The target was bacterial gluconokinase: MNSSNDSRHRAARVVIIGGVSGCGKSTVGRALAEYLGWSFIEGDAFHSEANIEKMRRGEALDDNDRRPWLESLHNEIIYHLDRGISAVMACSALKASYREILCGDEVNVSFVFLSCSRESLHRRLTTRQGHFLGAELLDSQLAAFESSHDILLIDSEQAVETLVESIADWLAYSGSECDET

The starting design was a 71-residue helical minibinder: PPLSREELLAALREFIDEATEEELREFFFDLSNFGPPSDVTRRFRQALGRFIVKGDLEEVREELREILAEQ

The predicted pose of the binder on its target:
């Protein structure tokens, strides 16, 4: 326990880039990680071989399939935070229950939800009208979650450089106790 | 309000024509993680699953178009 060790662990954070398909989660996430000098984690890369094979057969995952995947992502978040390594993770995280598993008790996790014109398409395919963004973001569970975690909603139909700079500015502001002027 | 069936099919065709490789990859995982079982989504998942292995973007677009044309 020395001061140099403590300095390496300051401000370690994880930012999850979420949103519906077609809004560029991985593209924005990789660009943001490069801009910040942080690690990048592709959430979809953590599915088991069994889950991948089920998806390739055309079967949707159920909660029993998803839970181990979400727990693996949580463990990866914890691994980075415990080592003082900040990271950007691409993961849709569209339901409050998924976000709770991803974060557990950690407060050093922030969420950025990308929106784009393709949201209506995704809503219709998933049978949850607005539940992936609008309804879940207004849910009482989400409201409680927002009081303990930073959340940004941002229009992804902008240049990637503009998005990255906006997200980075928001992260710097959220991590500061200075006057909000 | 919900899209009509015809509006949904038109929106899917537009997405298939315009989506990048990365957007189609995201669509595959989102349909697999969060989508309900239906014949269209099952067939989309199968086609996109082959794309994830092979990576031929134009081949998968053509297959998705064929699935829509049958609807």
């Amino acid at each position: 326990m020395n001061s140099s060790n403590d300095s390496r662990h300051r401000a370690a954070r994880v930012v999850i880039i979420g949103g519906v398909s077609g809004c560029g989660k991985s593209t924005v996430g990789r660009a943001l990680a490069e801009y910040l000098g942080w690690s990048f984690i592709e959430g979809d890369a953590f599915h088991s071989e069994a889950n991948i094979e089920k998806m390739r057969r055309g079967e949707a995952l159920d909660d029993n399939d998803r839970r181990p995947w979400l727990e693996s992502l949580h463990n990866e978040i914890i691994y980075h935070l415990d080592r003082g390594i900040s990271a950007v993770m691409a993961c849709s995280a569209l339901k409050a229950s998924y976000r709770e598993i991803l974060c557990g008790d950690e407060v050093n996790v922030s969420f950025v939800f990308l929106s784009c014109s393709r949201e209506s398409l995704h809503r219709r395919l998933t049978t949850r009208q607005g539940h992936f963004l609008g309804a879940e973001l207004l849910d009482s569970q989400l409201a409680a979650f927002e009081s303990s975690h930073d959340i940004l909603l941002i229009d992804s139909e902008q240049a990637v450089e503009t998005l990255v700079e906006s997200i980075a500015d928001w992260l710097a502001y959220s991590g500061s106790e200075c006057d909000e002027t | 309000p919900p899209l009509s069936r015809e509006e949904l099919l038109a929106a899917l065709r537009e997405f298939i024509d315009e989506a990048t490789e990365e957007e189609l990859r995201e669509f595959f995982f989102d349909l697999s993680n969060f989508g309900p079982p239906s014949d269209v989504t099952r067939r989309f998942r199968q086609a996109l699953g082959r794309f994830i292995v092979k990576g031929d973007l134009e081949e998968v677009r053509e297959e998705l178009r064929e699935i829509l044309a049958e609807q």

Binder helix 2 lay in a site with a polar side, around target S21, K25 and S26, and more hydrophobic patches, around target M55, W69, L94 and Y98. Helix 1 met target R118 and R124, while helix 3 ran along target R56 to A60. All structures and binding effects here were computed, and experiments might show something different.

## Step 1: S32G+N33L

In helix 2, binder S32 touched target M55 and made a backbone hydrogen bond with target L61. Binder N33 hydrogen-bonded to target H47 and R66 and rested against W69. The changes were predicted to improve binding, and the variant became the parent sequence, the best design so far and the base for further changes.

G32 kept its backbone bond. L33 lost the bond to target H47 but kept its backbone bond to R66, and lay against both R66 and W69. Leucine may have suited that aromatic neighborhood, although neither change was tested alone.

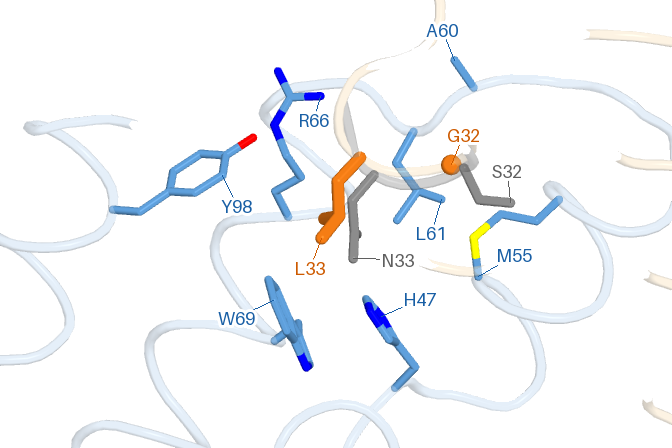
N33L and S32G near target H47, L61, R66 and W69, with old side chains gray, new ones orange and target residues blue. In every panel, a dashed line is a polar contact in that particular model; the description keeps to bonds found in a majority of the models.

## Step 2: L8Y+F27R+F28Y+L33A

Binder L8, in helix 1, touched target L121 and R124. In helix 2, F27 met target L125, F28 met target M55 and R56, and L33 met target R66 and W69. Computed binding went down sharply.

The variant could not be placed reliably on the target. Adding charge at position 27 and shrinking position 33 may have undermined hydrophobic packing, but no single change could be blamed.

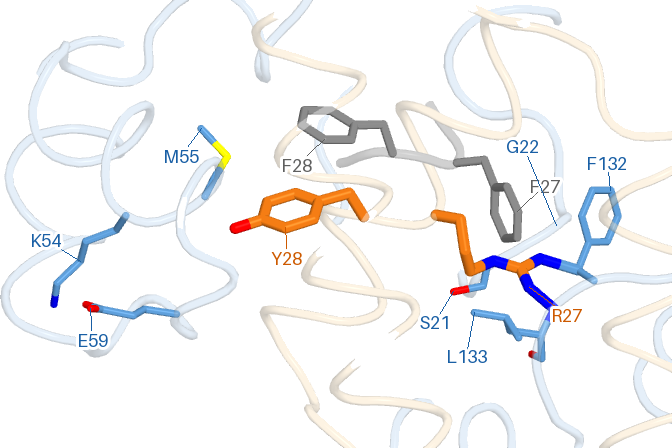
F27R and F28Y with target S21, M55, F132 and L133.

## Step 3: L12F+S38R+R42Q+Q46V

Binder L12, in helix 1, lay against target L121 and L125, while loop residue S38 had no lasting partner. In helix 3, R42 touched target G58 and Q46 hydrogen-bonded to the backbone of target R57. The variant ranked far lower.

Its position was too uncertain to assign contacts. Valine cannot make glutamine's side-chain hydrogen bond, and phenylalanine may have crowded helix 1; either could have contributed.

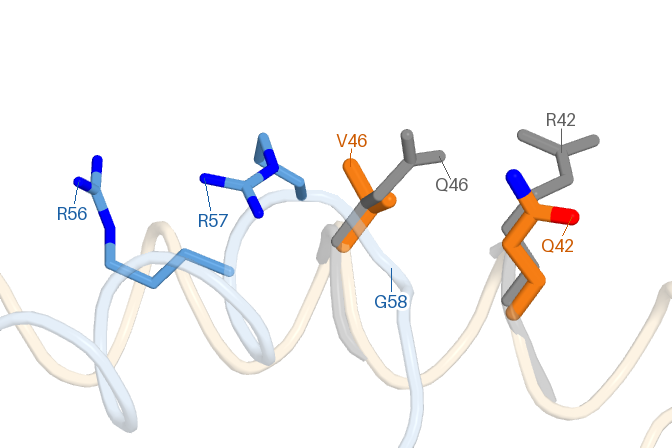
Q46V and R42Q, overlaid on the parent's pose, beside target R56, R57 and G58.

## Step 4: R25Y+F34S

In helix 2, binder R25 made no consistent contact, whereas F34 sat among target S92, L94, K95, Y98 and T126. The pair was predicted to weaken binding.

Y25 found no partner either. S34 traded the ring's packing for a hydrogen bond to target Q141, and binder E18, E22 and E26 also lost contacts. A small polar side chain probably filled this pocket poorly.

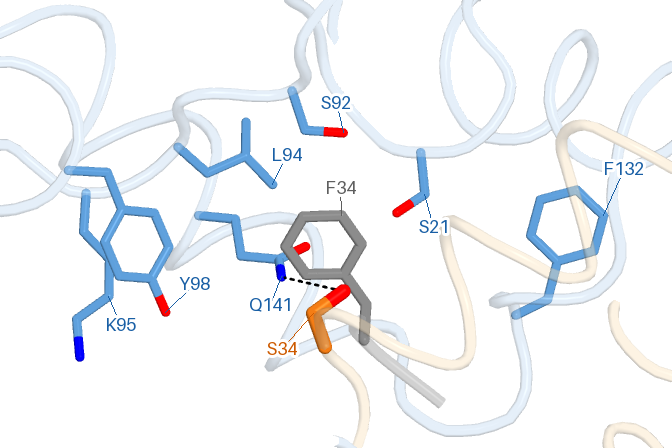
F34S among target S92, L94, K95, Y98 and Q141.

## Step 5: E18G+F29G

Binder E18, in helix 1, formed a salt bridge with target R118, and F29, in helix 2, pressed against target D44, H47 and M55. This variant was expected to be a much weaker binder.

No dependable arrangement emerged. Glycine removes side-chain contacts and tends to destabilize helices, so both interface and fold may have suffered.

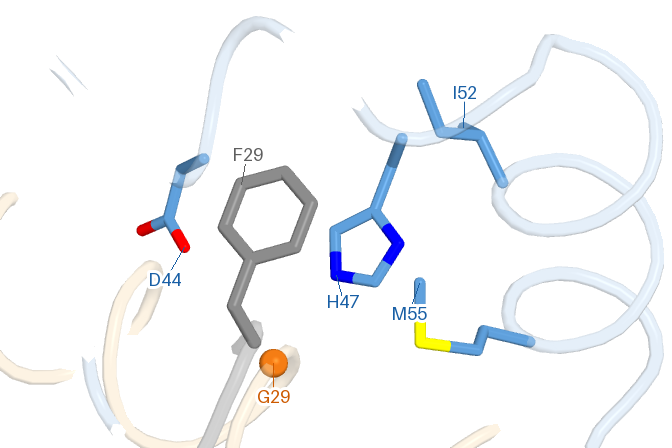
F29G beside target D44, H47, I52 and M55.

## Step 6: D30Q+G32Y+L33M+R45K

Binder D30, in helix 2, hydrogen-bonded to target S21 and S92 and paired with the charge of K25. G32 bonded to target L61, L33 touched target R66 and W69, and R45, in helix 3, lay along target G58 to A60. The changes were predicted to impair binding severely.

The complex was too uncertain to interpret. Losing the negative charge beside target K25 and adding a bulky ring at binder position 32 were both plausible causes.

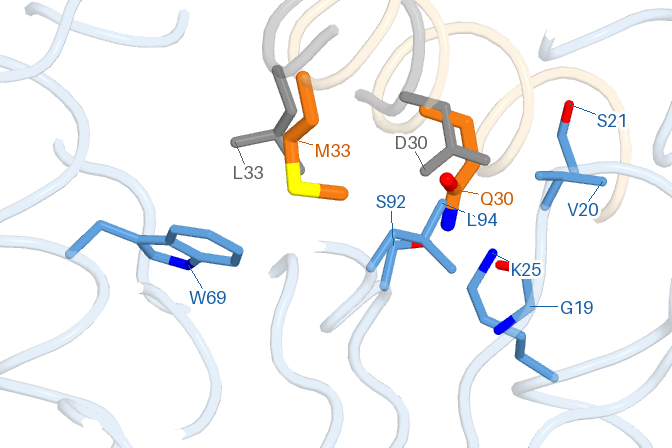
D30Q and L33M, overlaid on the parent's pose, near target S21, K25, W69 and S92.

## Step 7: L3V+E26L

Binder L3, near the N terminus, grazed target S120 and R124. E26, in helix 2, touched target S21, hydrogen-bonded to S26 and formed a salt bridge with K25. Computed binding fell steeply.

The variant had no well-defined placement. Leucine was probably a poor match for the polar surroundings of position 26, although L3V may have contributed.

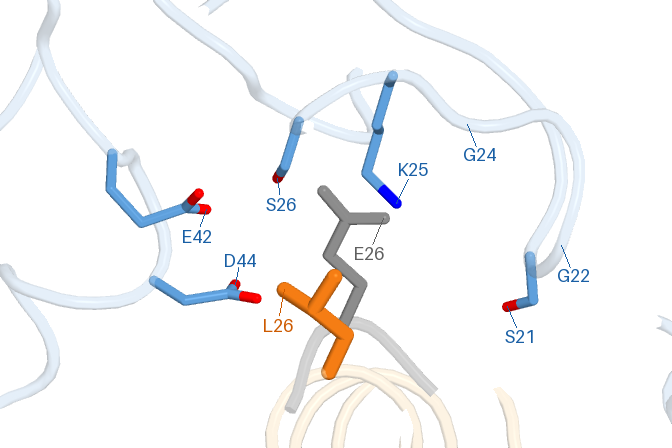
E26L beside target S21, K25 and S26.

## Step 8: E18K+R45K

Binder E18 paired with target R118, while R45 touched target G58 to A60 and bonded to the G58 backbone. The variant ranked lower.

The binder shifted and K18 lost the salt bridge. K45 bonded to the backbone of target G58 and E59 but packed only against G58. Charge reversal near target R118, reduced packing, or both could explain the decline.

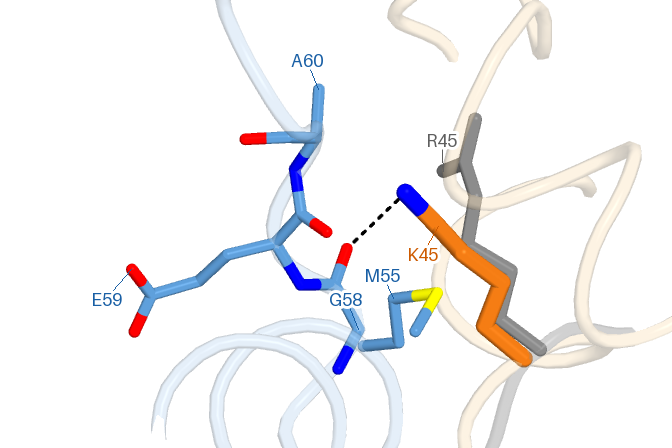
R45K alongside target G58, E59 and A60.

## Step 9: E23N+L31K

In helix 2, binder E23 touched target G22 and formed a salt bridge with R118, and binder L31 lay against target L125. The changes were predicted to weaken binding greatly.

New contacts could not be assigned with confidence. Removing a charge pair while putting lysine at a hydrophobic contact was a likely cause.

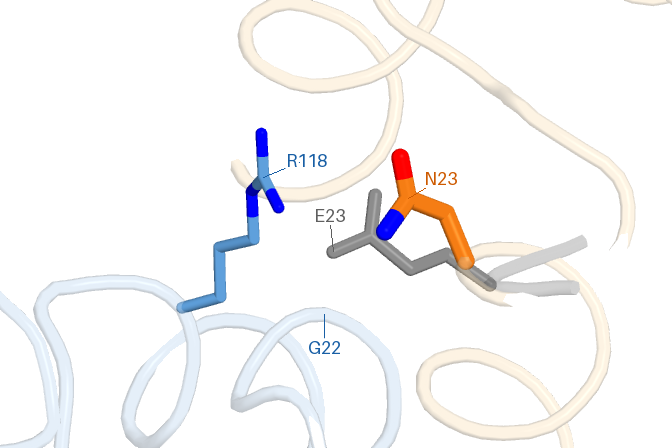
E23N, overlaid on the parent's pose, near target G22 and R118.

## Step 10: E7Q+P37N

Neither binder E7, in helix 1, nor P37, in the loop after helix 2, had a persistent target contact. Computed binding went up, and both changes entered the parent sequence.

Q7 remained without a partner and N37 only brushed target A60. The binder shifted, taking its L12 and L31 off target L125. Replacing proline may have let the loop rearrange, but the contacts did not explain the gain.

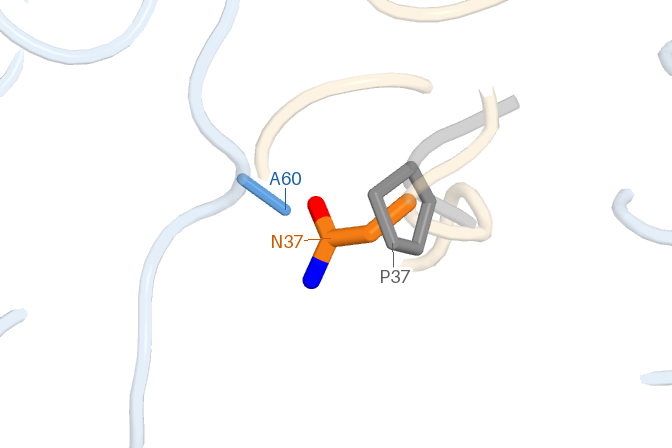
P37N near target A60.

## Step 11: L12I+D30M

Binder L12 now touched target F132 and L133, while D30 bonded to target S21, K25 and S92. The variant was expected to be a weaker binder.

I12 kept those partners and added target L125. M30 merely rested against target S92, without the hydrogen bonds or salt bridge. Losing that polar network seemed the likelier cause.

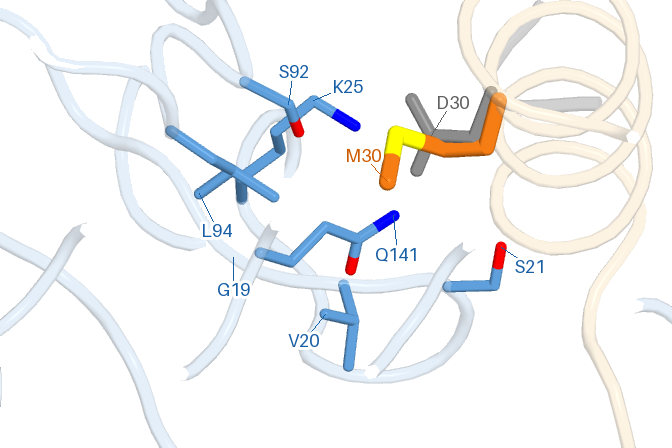
D30M among target S21, K25 and S92.

## Step 12: P1R+L3A+L8A+P36D

Binder P1 grazed target R124, L3 lay against target L125, and L8 just reached the same leucine. Loop residue P36 touched target E136. The set was predicted to strengthen binding and was carried into the parent sequence.

R1 had no stable partner, but A3 touched target R124 and made a backbone bond with T126, while A8 met target L125. D36 hydrogen-bonded to the backbone of target L133 and G134, and binder P2, A11 and T41 gained contacts. Smaller side chains may have allowed a closer approach, and replacing P36 supplied a backbone NH that proline lacks. Their separate contributions remained unknown.

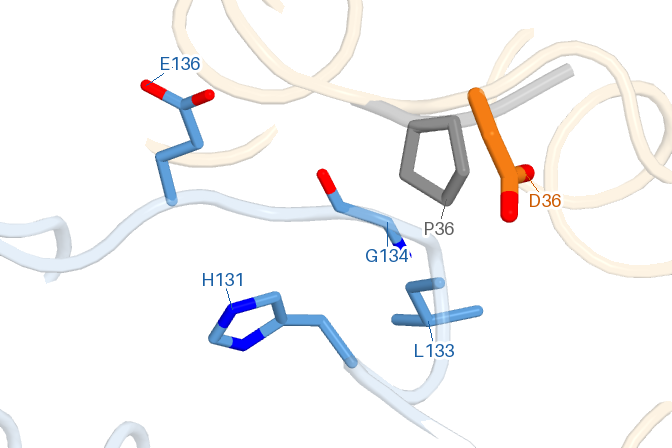
P36D beside target L133, G134 and E136.

## Step 13: F34A+V40A

Binder F34 occupied the pocket formed by target S92, L94, K95 and Y98, and V40, in helix 3, touched target L133. The pair was predicted to impair binding.

A34 only skimmed target A60 and L137, A40 met target F132, and some N-terminal contacts disappeared. As with serine in step 4, a small residue probably left the pocket unfilled.

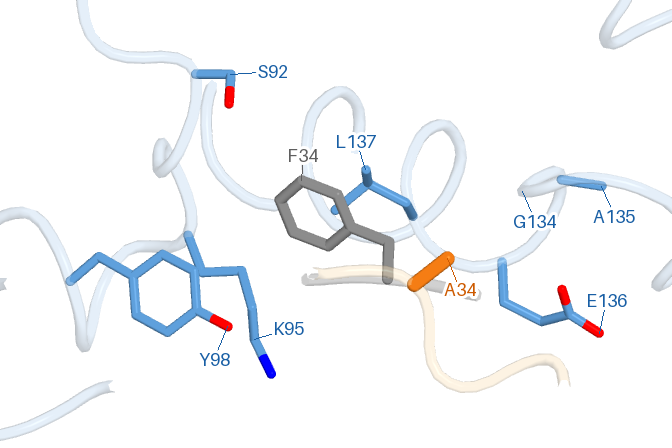
F34A with target S92, K95, Y98 and L137.

## Step 14: F28L+F29M+D30L+R42K

Binder F28 touched target M55 and R56, and F29 touched target D44, H47 and M55. D30 bonded to target S21, K25 and S92, while R42 met target G58. The variant ranked much lower.

M29 and K42 kept their partners, and L28 lost target R56. L30 lay against target V20 and S21 without polar bonds, and binder P2 and A3 lost contacts. Losing aspartate again looked costly, though weaker aromatic packing may have added to the drop.

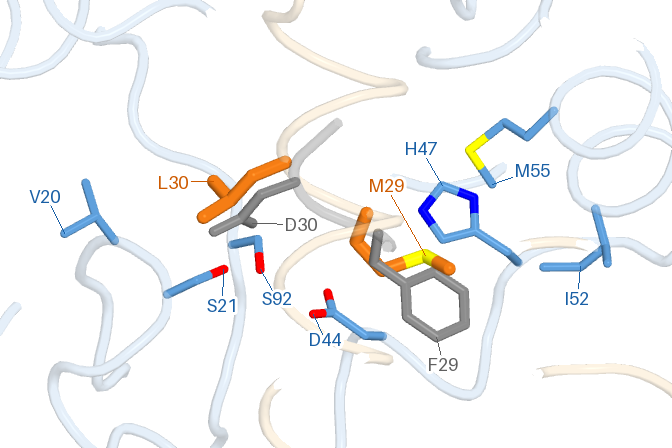
F29M and D30L near target V20, S21, D44, H47 and M55.

## Step 15: Q7E+E58D

Neither binder Q7, in helix 1, nor E58, in helix 4, consistently touched the target. Computed binding was essentially unchanged, and the parent sequence was retained.

Both new residues also lacked partners, although binder T41 lost its bond to target L133. Restoring E7 at little apparent cost hinted that P37N had mattered more in step 10.

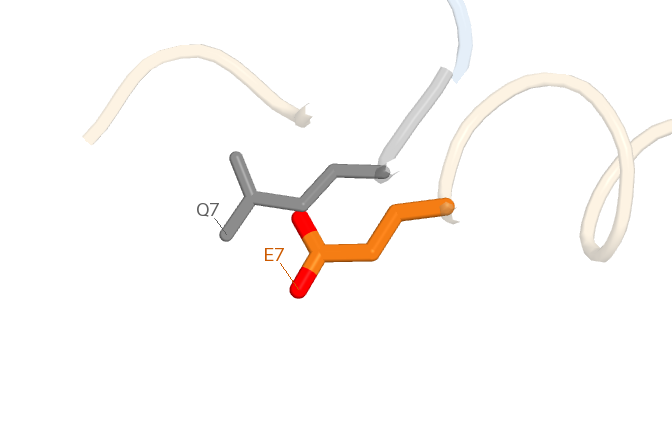
Q7E, with no target residue close enough to draw.

## Step 16: E26D+V53I

Binder E26 bonded to the backbone of target K25 and S26 and formed a salt bridge with K25. V53, in helix 3, touched target R56. The variant ranked about level with the parent sequence and was not carried forward.

I53 kept its contact. The shorter D26 lost glutamate's bonds, touched target S21 and approached the like charges of target E42 and D44. The contacts did not explain this tolerance. Together with step 7, it suggested that a polar or acidic character mattered more than those particular bonds.

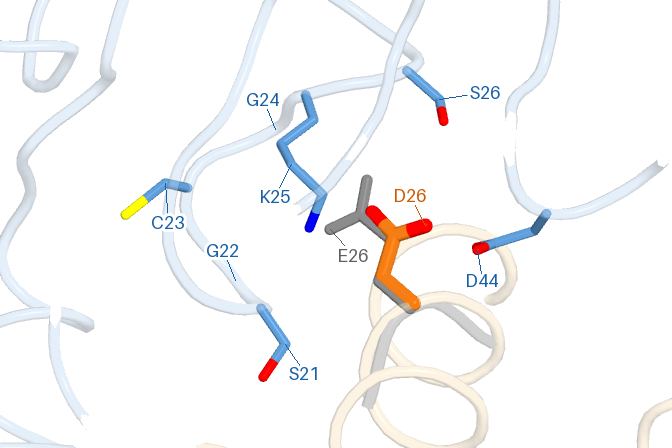
E26D near target S21, K25, S26 and D44.

## What the predictions favored

The best design combined steps 1, 10 and 12 and ranked far above the start in predicted binding: RPASREQALAALREFIDEATEEELREFFFDLGLFGDNSDVTRRFRQALGRFIVKGDLEEVREELREILAEQ

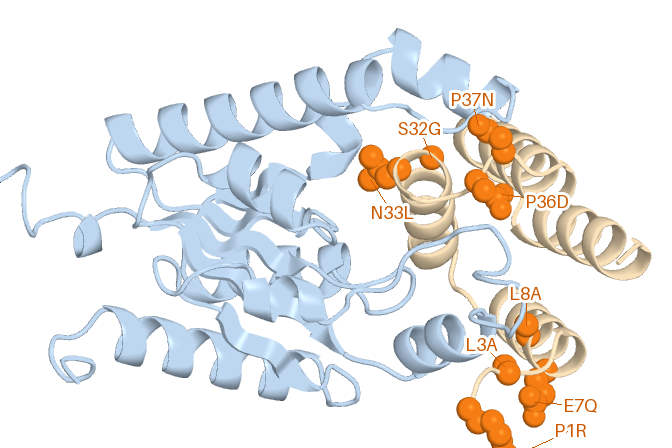
The final complex, with the target pale blue, the binder pale orange and side chains that differ from the start as orange spheres.

The predictions favored an interface centered on binder helix 2, with acidic residues facing the polar side of the site. D30 engaged target S21, K25 and S92, and every variant replacing it ranked lower. Position 26 accepted glutamate or aspartate, while E22 and E23 paired with target R30 and R118, respectively. Large hydrophobic side chains suited the rest: F28 and F29 around target M55, L33 against target W69, and F34 beside target L94 and Y98.

Around this core, the favored design had alanines at positions 3 and 8, glycine at 32, and aspartate and asparagine in place of prolines at 36 and 37. Binder L12 and L31 met target L133, and binder R45 and Q46 bonded to the backbone of target R57 to E59.

Because the changes came in groups, these preferences remained inferences. The predictions argued most consistently against neutralizing binder D30 or shrinking F34, and more tentatively against putting leucine at position 26 or charges at hydrophobic positions 27 and 31.